# Side-chain edits to an antibody Fv against a colicin E3/pyocin S6 family cytotoxin

This site on a bacterial colicin E3/pyocin S6 family cytotoxin mixes aromatic and aliphatic side chains with lysines, asparagines and acidic residues. A binder must cover nonpolar surface while compensating polar groups for the water they lose.

Target sequence: MAAVSVAAASGMVKDSSLSKMNGRDVYKEKNGYLFALDTQHGRFEMVNPKNGRHLGEFDFDFNKTKPADKNGSHDLKVR

Starting Fv: VH: QVQLQQSGPELEKPGASVKISCKASGYTSKLNLFNWVKQSHGKSLEWIGLIIFLVGDTSYNQKFRGKATLTVDKSSSTAYMDLLSLTSEDSAVYFCARGLLFHTPLEYWGSGTPVTVSS VL: DIELTQSPAIMSASPGEKVTMTCSASSSVDYVHWYQQKSGTSPKRWIYDTSKLASGVPGRFSGSGSGNSYSLTISSVEAEDDATYYCQQSYFDTVTFGSGTKVEIK

Structure prediction before any mutation:
């Protein structure tokens, strides 16, 4: 299942500004949490919308596949 | 459907701490957002904070930072709230309420846990 | 932070009267949710996404509004509507409740 289809089915909306800022597709869910597409592995990275910190990596059924990355390499710029 | 079973009434002395539980049963979801809400006698609802079951990340009302600590136990689908350094101002009924990632209404509510802090 | 101000704080109504209460947001929001709480019980989801009735809510209830101003209306109150009604919104990981409107049925 493509990430775009999963995002639409989950009611997420692509955030164009955050996507451009981070050079990857960033989606926002209704509570404000962010999901970035990992195109290499076909997964989502969940991110805190206030500080940009990575919260974990998930498959398209939202099963956690990796814990939060403490070194900041998967954080997003949120301004 | 979903039921939120909260732990029973607590009577504590000033300065003590208390840990309140909220167990989700029935249809359980990994997408749960467990919210905690305070209601003092005769007063309105006051949001304390939430915890995301999936990742354990928390958000707190600034008023309750340092007062409340939220945790989850994934194996039992249980959310916990610790209230620290109790005073009489903490006497209230504490509700857990379940929202979901991707949805904003608080659809299910526990029956509340009364906490009484006496001198 | 967004504040939700409900008006009136308390109101009385006789069976059959139309009742309207308001929820004003300090900043524009996309929707509010409403909860009914009867004395001694937990709140129940009543109206969500501004205007959608939760399962089992009587058709005499309606919700409307946009931006900064939202309302809950009961077209013809009944004795069972005696309760406090709270509006609520969520923005990011932050939840805000209104102060409540207590409806007393004579």
């Amino acid at each position: 299942m493509a990430a775009v289809s999963v995002a639409a089915a989950s009611g997420m909306v692509k955030d164009s500004s955050l996507s451009k800022m981070n050079g990857r597709d960033v989606y926002k869910e209704k509570n404000g949490y962010l999901f970035a597409l990992d195109t290499q592995h076909g997964r989502f990275e969940m991110v805190n919308p206030k500080n940009g910190r990575h919260l974990g990596e998930f498959d398209f059924d939202f099963n956690k596949t990796k814990p939060a990355d403490k070194n900041g390499s998967h954080d997003l710029k949120v301004r | 459907q979903v039921q939120l079973q909260q732990s029973g009434p607590e009577l504590e002395k000033p300065g003590a701490s208390v840990k309140i539980s909220c167990k989700a049963s029935g249809y359980t979801s990994k997408l749960n957002l467990f919210n905690w809400v305070k209601q003092s006698h005769g007063k309105s609802l006051e949001w304390i904070g939430l915890i995301i079951f999936l990742v354990g990340d928390t958000s707190y009302n600034q008023k309750f930072r340092g007062k409340a600590t939220l945790t989850v136990d994934k194996s039992s689908s249980t959310a916990y709230m610790d209230l620290l350094s109790l005073t009489s101002e903490d006497s209230a009924v504490y509700f857990c309420a379940r929202g979901l990632l991707f949805h904003t209404p608080l659809e299910y509510w526990g029956s509340g846990t009364p906490v009484t802090v006496s001198s | 932070d967004i504040e939700l101000t409900q008006s009136p704080a308390i109101m009385s109504a006789s069976p059959g009267e139309k009742v309207t209460m308001t929820c004003s947001a300090s900043s524009s929001v996309d929707y509010v949710h409403w909860y009914q709480q009867k004395s001694g019980t937990s709140p129940k989801r009543w109206i969500y996404d501004t205007s959608k009735l939760a399962s089992g809510v009587p058709g005499r209830f309606s919700g409307s509004g946009s931006g900064n101003s939202y309302s809950l209306t009961i077209s013809s109150v009944e004795a069972e509507d005696d309760a406090t009604y709270y509006c609520q919104q969520s923005y990011f990981d932050t939840v805000t409740f209104g102060s409540g409107t207590k409806v007393e049925i004579k």

All structures and changes in binding are computational predictions, unconfirmed by measurement. Numbering is sequential along each chain; binder residues are marked VH or VL, and unmarked residues belong to the target. Each trial is compared with the template, the best design so far.

## CDR-H3, CDR-L3 and their neighbors

Trial 1 changes VH histidine 103 to glutamine and VL phenylalanine 92 to leucine. Both original residues make backbone hydrogen bonds with Asn31, and the phenylalanine also lies against Pro49 and Lys50. The variant ranks better and becomes the template. VH Gln103 keeps its bond, while VL Leu92 trades the earlier contacts for a backbone hydrogen bond to Lys50. The contacts do not clearly explain the gain, and neither edit can be credited alone.

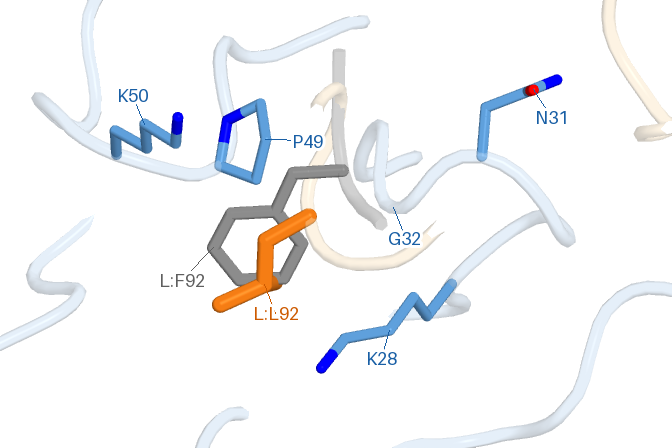
VL phenylalanine 92 to leucine near Asn31, Pro49 and Lys50, with the old side chain gray, the new one orange and target residues blue. Only one of the repeated predictions is pictured each time, with dashes for its possible hydrogen bonds; only those that persist from model to model count as bonds in the text.

Trial 2 changes VH leucine 101 to methionine, where the side chain touches Glu29, Tyr33 and Met46, and VL leucine 92 to tyrosine, at the bond to Lys50. It ranks far worse. Methionine keeps the same partners, but tyrosine rests on Gly32 and Pro49 without that bond, and VH Thr104 leaves Asn31. The bulky ring may displace neighboring loops, or methionine's flexibility may be costly.

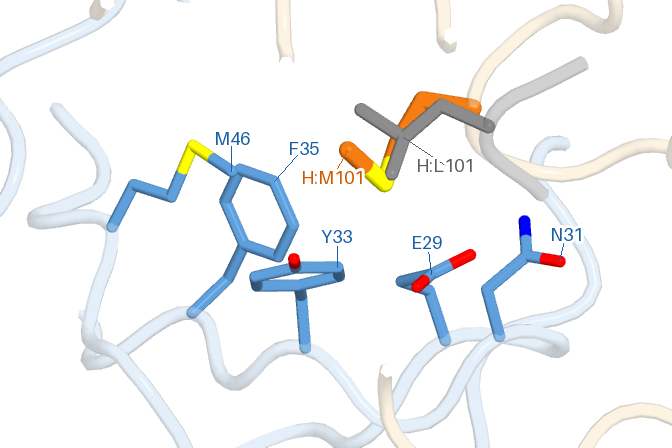
VH leucine 101 to methionine, with Glu29, Tyr33 and Met46.

Trial 3 combines VH lysine 30 to aspartate with VL aspartate 93 to glycine. The lysine hydrogen-bonds to Asn63 and the backbone of Asp61 and Phe62; the aspartate bonds to Asn31 and Tyr33 and forms a salt bridge with Lys50. The pair ranks worse. VH Asp30 has no stable contact, and VL Gly93 only grazes the target. New salt bridges elsewhere, to Lys28 and Lys30, apparently fail to replace the lost polar networks.

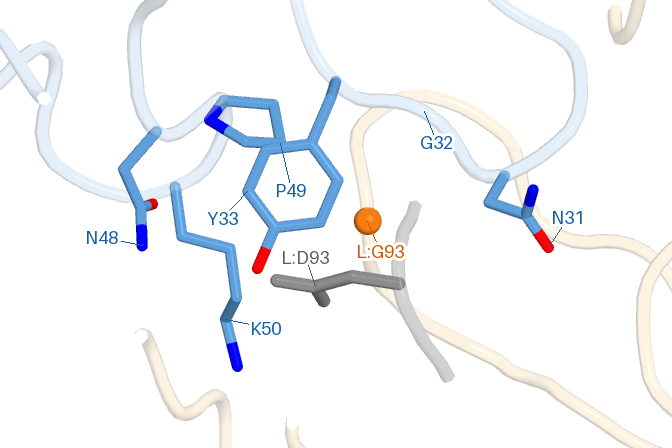
VL aspartate 93 to glycine, with Asn31, Tyr33 and Lys50.

## The VH loops along the target's strands

Trial 4 changes VH lysine 30 to leucine, beside Asp61 to Asn63, and VH aspartate 57 to tyrosine. The aspartate bonds to Asn48 and touches Leu55. This design ranks far worse. Tyrosine retains both partners and adds Tyr33, whereas leucine makes no lasting contact and VH Val55 loses Leu55. The missing lysine hydrogen bonds and crowding by the ring could both contribute.

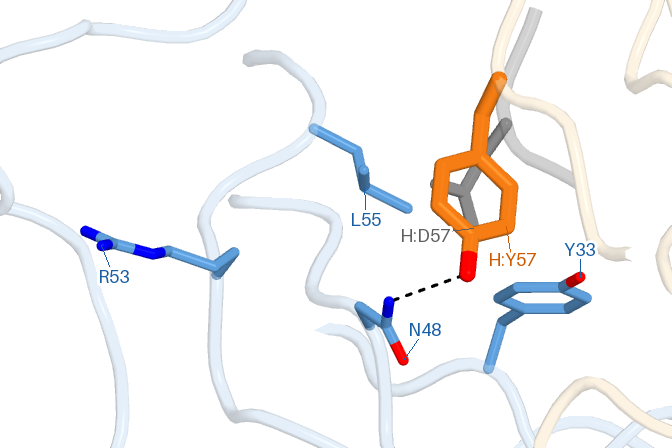
VH aspartate 57 to tyrosine, with Tyr33, Asn48 and Leu55.

In trial 5, VH leucine 54 to valine alters a contact with Phe58, and VH leucine 101 to serine alters those with Glu29, Tyr33 and Met46. The result ranks far worse. Valine keeps Phe58 and adds packing and a backbone bond with Lys64, but serine disengages, and VH Leu100 loses its bond to Asn31. Serine is probably too small and polar to cover this patch.

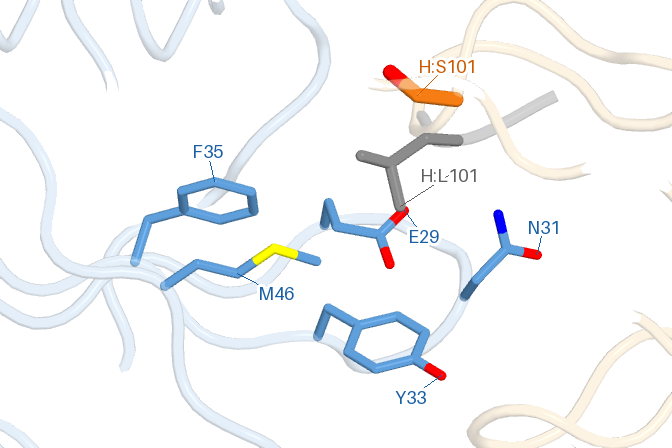
VH leucine 101 to serine, with Glu29, Tyr33 and Met46.

Trial 6 pairs VH leucine 54 to isoleucine, at Phe58, with VH threonine 104 to histidine, where threonine sits against Lys30 and Asn31. It ranks worse. Isoleucine keeps Phe58 and gains Lys64, while histidine only brushes Lys30, and VH Lys30 loses its bonds to Asp61 and Asn63. The imidazole may fit poorly in threonine's place.

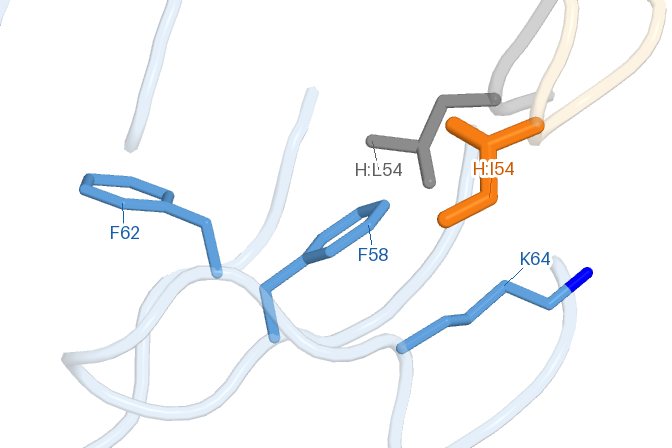
VH leucine 54 to isoleucine, with Phe58, Phe62 and Lys64.

Trial 7 edits two residues that touch Asn31: VH leucine 33 to phenylalanine and VH threonine 104 to alanine. Together they rank far worse. Phenylalanine reaches Tyr33 as well as Asn31, but alanine scarcely meets the target, and VH Leu101 loses Met46. Added bulk at one position and lost bulk at the other may unsettle CDR-H3.

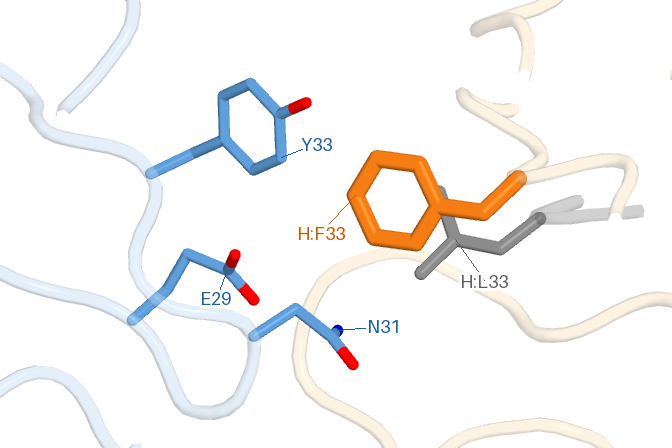
VH leucine 33 to phenylalanine, with Glu29, Asn31 and Tyr33.

Trial 8 repeats VH leucine 54 to isoleucine at Phe58, now with VH threonine 104 to proline at Lys30 and Asn31. The ranking is essentially unchanged, and the template stays. Isoleucine again adds Lys64, and proline remains against Lys30. Only VH position 104 differs from trial 6, so proline is better tolerated than histidine here, perhaps because it is compact.

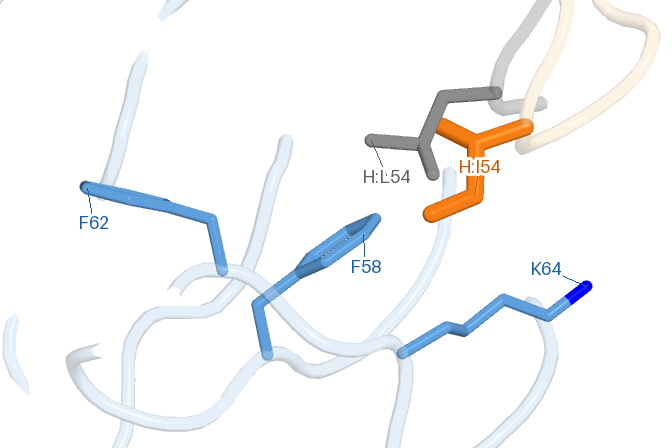
VH leucine 54 to isoleucine beside Phe58, Phe62 and Lys64.

## CDR-H3 and the surface around Glu29 to Asn31

Trial 9 changes VH isoleucine 52 to threonine and VH phenylalanine 102 to tryptophan. The isoleucine touches Tyr33, and the phenylalanine nestles among Ser10, Met12, Glu29, Phe35 and Phe62. The variant ranks far worse. It cannot be placed reliably on the target, so its contacts are unknown. Tryptophan may overfill the pocket, and threonine offers Tyr33 less nonpolar surface.

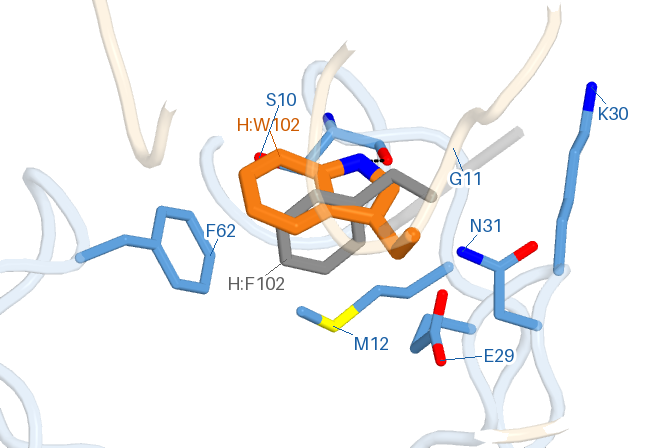
VH phenylalanine 102 to tryptophan, with Ser10, Met12, Glu29 and Phe62.

Trial 10 introduces VH phenylalanine 102 to leucine in that pocket and VH threonine 104 to glutamate beside Lys30 and Asn31. This too ranks far worse, with no dependable model of the complex. Leucine may underfill the pocket, and any attraction between glutamate and Lys30 appears insufficient.

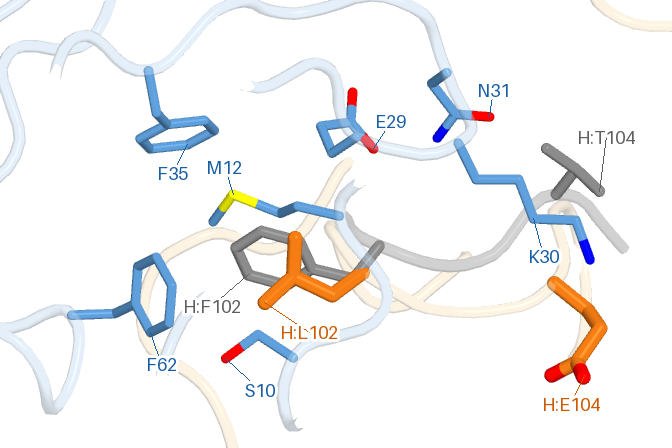
VH phenylalanine 102 to leucine and VH threonine 104 to glutamate, with Met12, Lys30, Asn31 and Phe35.

Trial 11 makes the edits VH lysine 30 to leucine, at the bonds to Asp61, Phe62 and Asn63, and VH threonine 104 to leucine, at Lys30 and Asn31. The design ranks far worse, and its orientation is uncertain. Both leucines plausibly lack the polarity or shape these target loops accommodate.

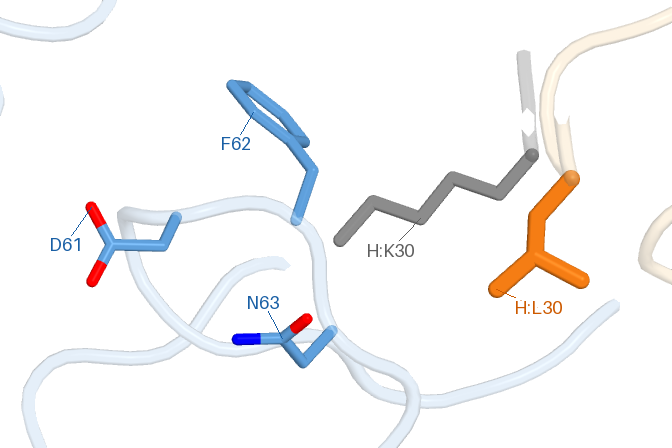
VH lysine 30 to leucine, with Asp61, Phe62 and Asn63.

Trial 12 couples VH threonine 104 to glutamate, again facing Lys30 and Asn31, with VL threonine 94 to tryptophan, where threonine hydrogen-bonds to Lys50. The combination ranks far worse. No trustworthy arrangement emerges to explain why, although both edits put larger side chains where small hydroxyl-bearing ones fit.

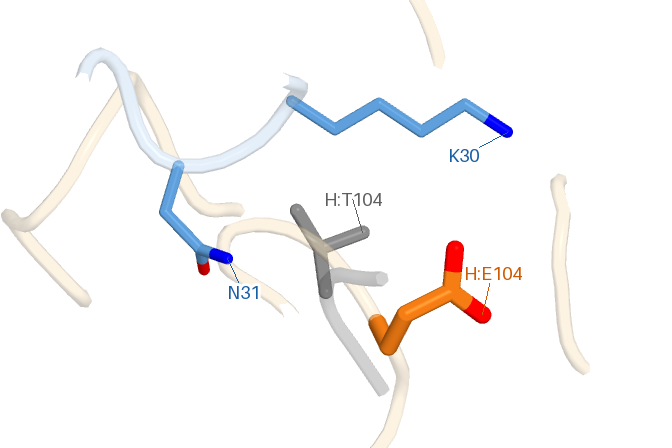
VH threonine 104 to glutamate near Lys30 and Asn31, with the variant laid onto the earlier design's pose.

## Contacts around Asn31 and Tyr33

Trial 13 changes VH leucine 33 to isoleucine, at Asn31, and VH isoleucine 52 to valine, at Tyr33. It ranks better, and both edits enter the template. Valine keeps Tyr33, VH Ile33 only skims Asn31, and VL Leu92 gains a backbone-to-backbone bond with Asn31. The reshaped pair may let this target loop settle against CDR-L3, though their contributions cannot be separated.

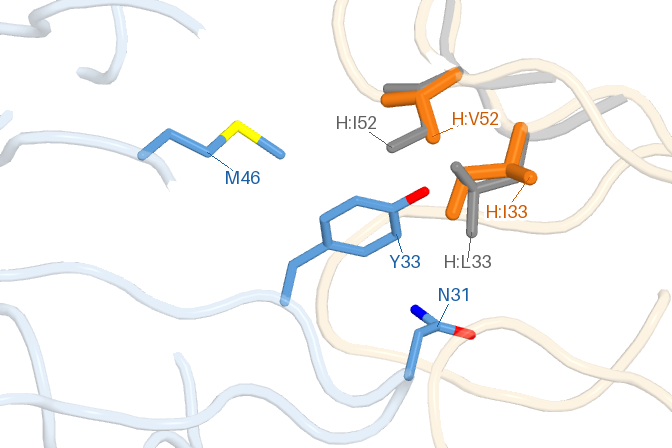
VH isoleucine 52 to valine and VH leucine 33 to isoleucine, with Asn31, Tyr33 and Met46.

Trial 14 combines VH leucine 31 to lysine with VH aspartate 57 to phenylalanine. The leucine has no persistent contact; the aspartate now bonds to Tyr33 and Asn48 and touches Leu55. The result ranks far worse. Lysine reaches Phe62, while phenylalanine touches the aspartate's partners without hydrogen bonding. Lost bonds may matter, but tyrosine keeps one in trial 4, so ring bulk or loss of charge could also contribute.

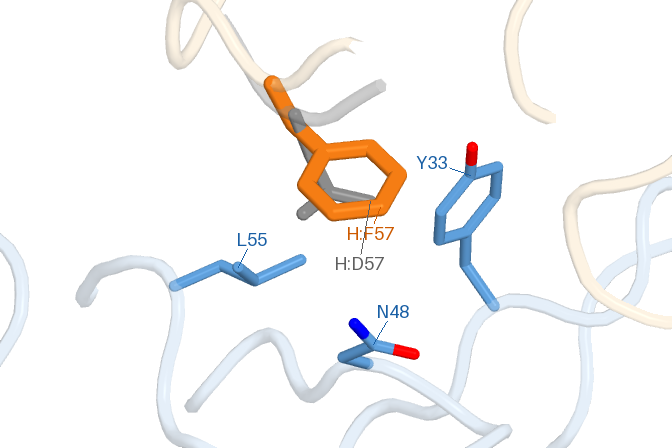
VH aspartate 57 to phenylalanine, with Tyr33, Asn48 and Leu55.

In trial 15, VH leucine 31 to lysine, at the same unengaged position, accompanies VH threonine 104 to serine, at Lys30 and Asn31. This variant ranks worse. Lysine again meets Phe62, serine hardly reaches Lys30, and VL Leu92 and VL Asp93 lose their backbone bonds with Asn31. Threonine's methyl group may help seat this loop.

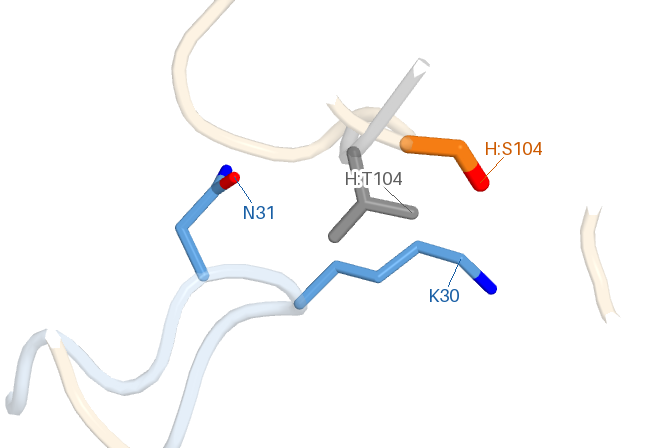
VH threonine 104 to serine, with Lys30 and Asn31.

Trial 16 changes VH threonine 104 to isoleucine, against Lys30 and Asn31, and VL leucine 92 to phenylalanine, where leucine bonds to Asn31 and touches Pro49 and Lys50. The pair ranks far worse. Isoleucine retains only Lys30, phenylalanine lies on Gly32 and Pro49, and VL Asp93 loses its Asn31 bond. The ring has the same partners as tyrosine in trial 2, suggesting a similar displacement.

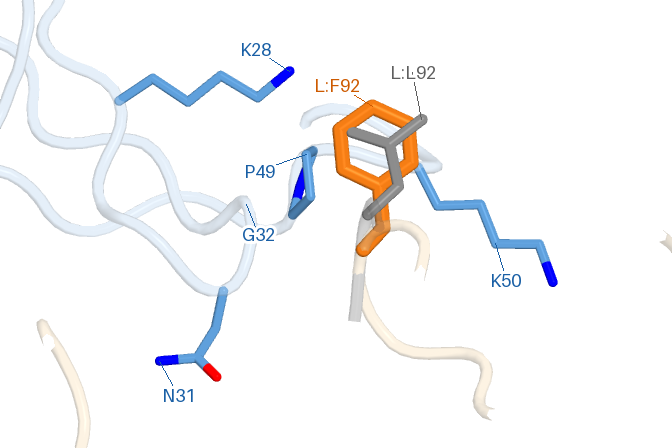
VL leucine 92 to phenylalanine, with Asn31, Gly32, Pro49 and Lys50.

## The interface as a whole

The best design is the template from trial 13, which carries VH Ile33, VH Val52, VH Gln103 and VL Leu92. It ranks far better than the starting Fv, and its interface is predicted with confidence.

Final Fv: VH: QVQLQQSGPELEKPGASVKISCKASGYTSKLNIFNWVKQSHGKSLEWIGLIVFLVGDTSYNQKFRGKATLTVDKSSSTAYMDLLSLTSEDSAVYFCARGLLFQTPLEYWGSGTPVTVSS VL: DIELTQSPAIMSASPGEKVTMTCSASSSVDYVHWYQQKSGTSPKRWIYDTSKLASGVPGRFSGSGSGNSYSLTISSVEAEDDATYYCQQSYLDTVTFGSGTKVEIK

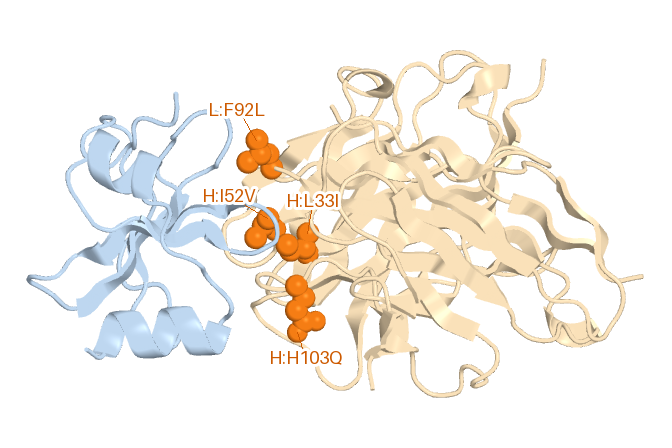
The final complex, with the target pale blue, the binder pale orange and side chains that differ from the start as orange spheres.

The predictions favor a closely fitted nonpolar core: VH Phe102 in the pocket lined by Met12, Phe35 and Phe62, VH Leu101 against Tyr33 and Met46, and modest aliphatic side chains at VH positions 52, 54 and 55 across Tyr33 and Phe58. Around it they favor polar partners: VH Lys30 for Asp61 to Asn63, VH Asp57 for Tyr33 and Asn48, and VL Asp93 and VL Thr94 for Lys50. Asn31 is held by backbone hydrogen bonds involving CDR-H3 and CDR-L3, with compact VH Thr104 alongside; proline is tolerated there in one combination.

Because every edit is tested in a pair, preferences at single positions remain inferences. With that limit, the predictions disfavor stripping away the polar partners, resizing VH Leu101 or VH Phe102, and placing aromatic rings at VH positions 33 and 57 or VL positions 92 and 94. They favor small adjustments of shape that preserve the hydrogen bonds to Asn31.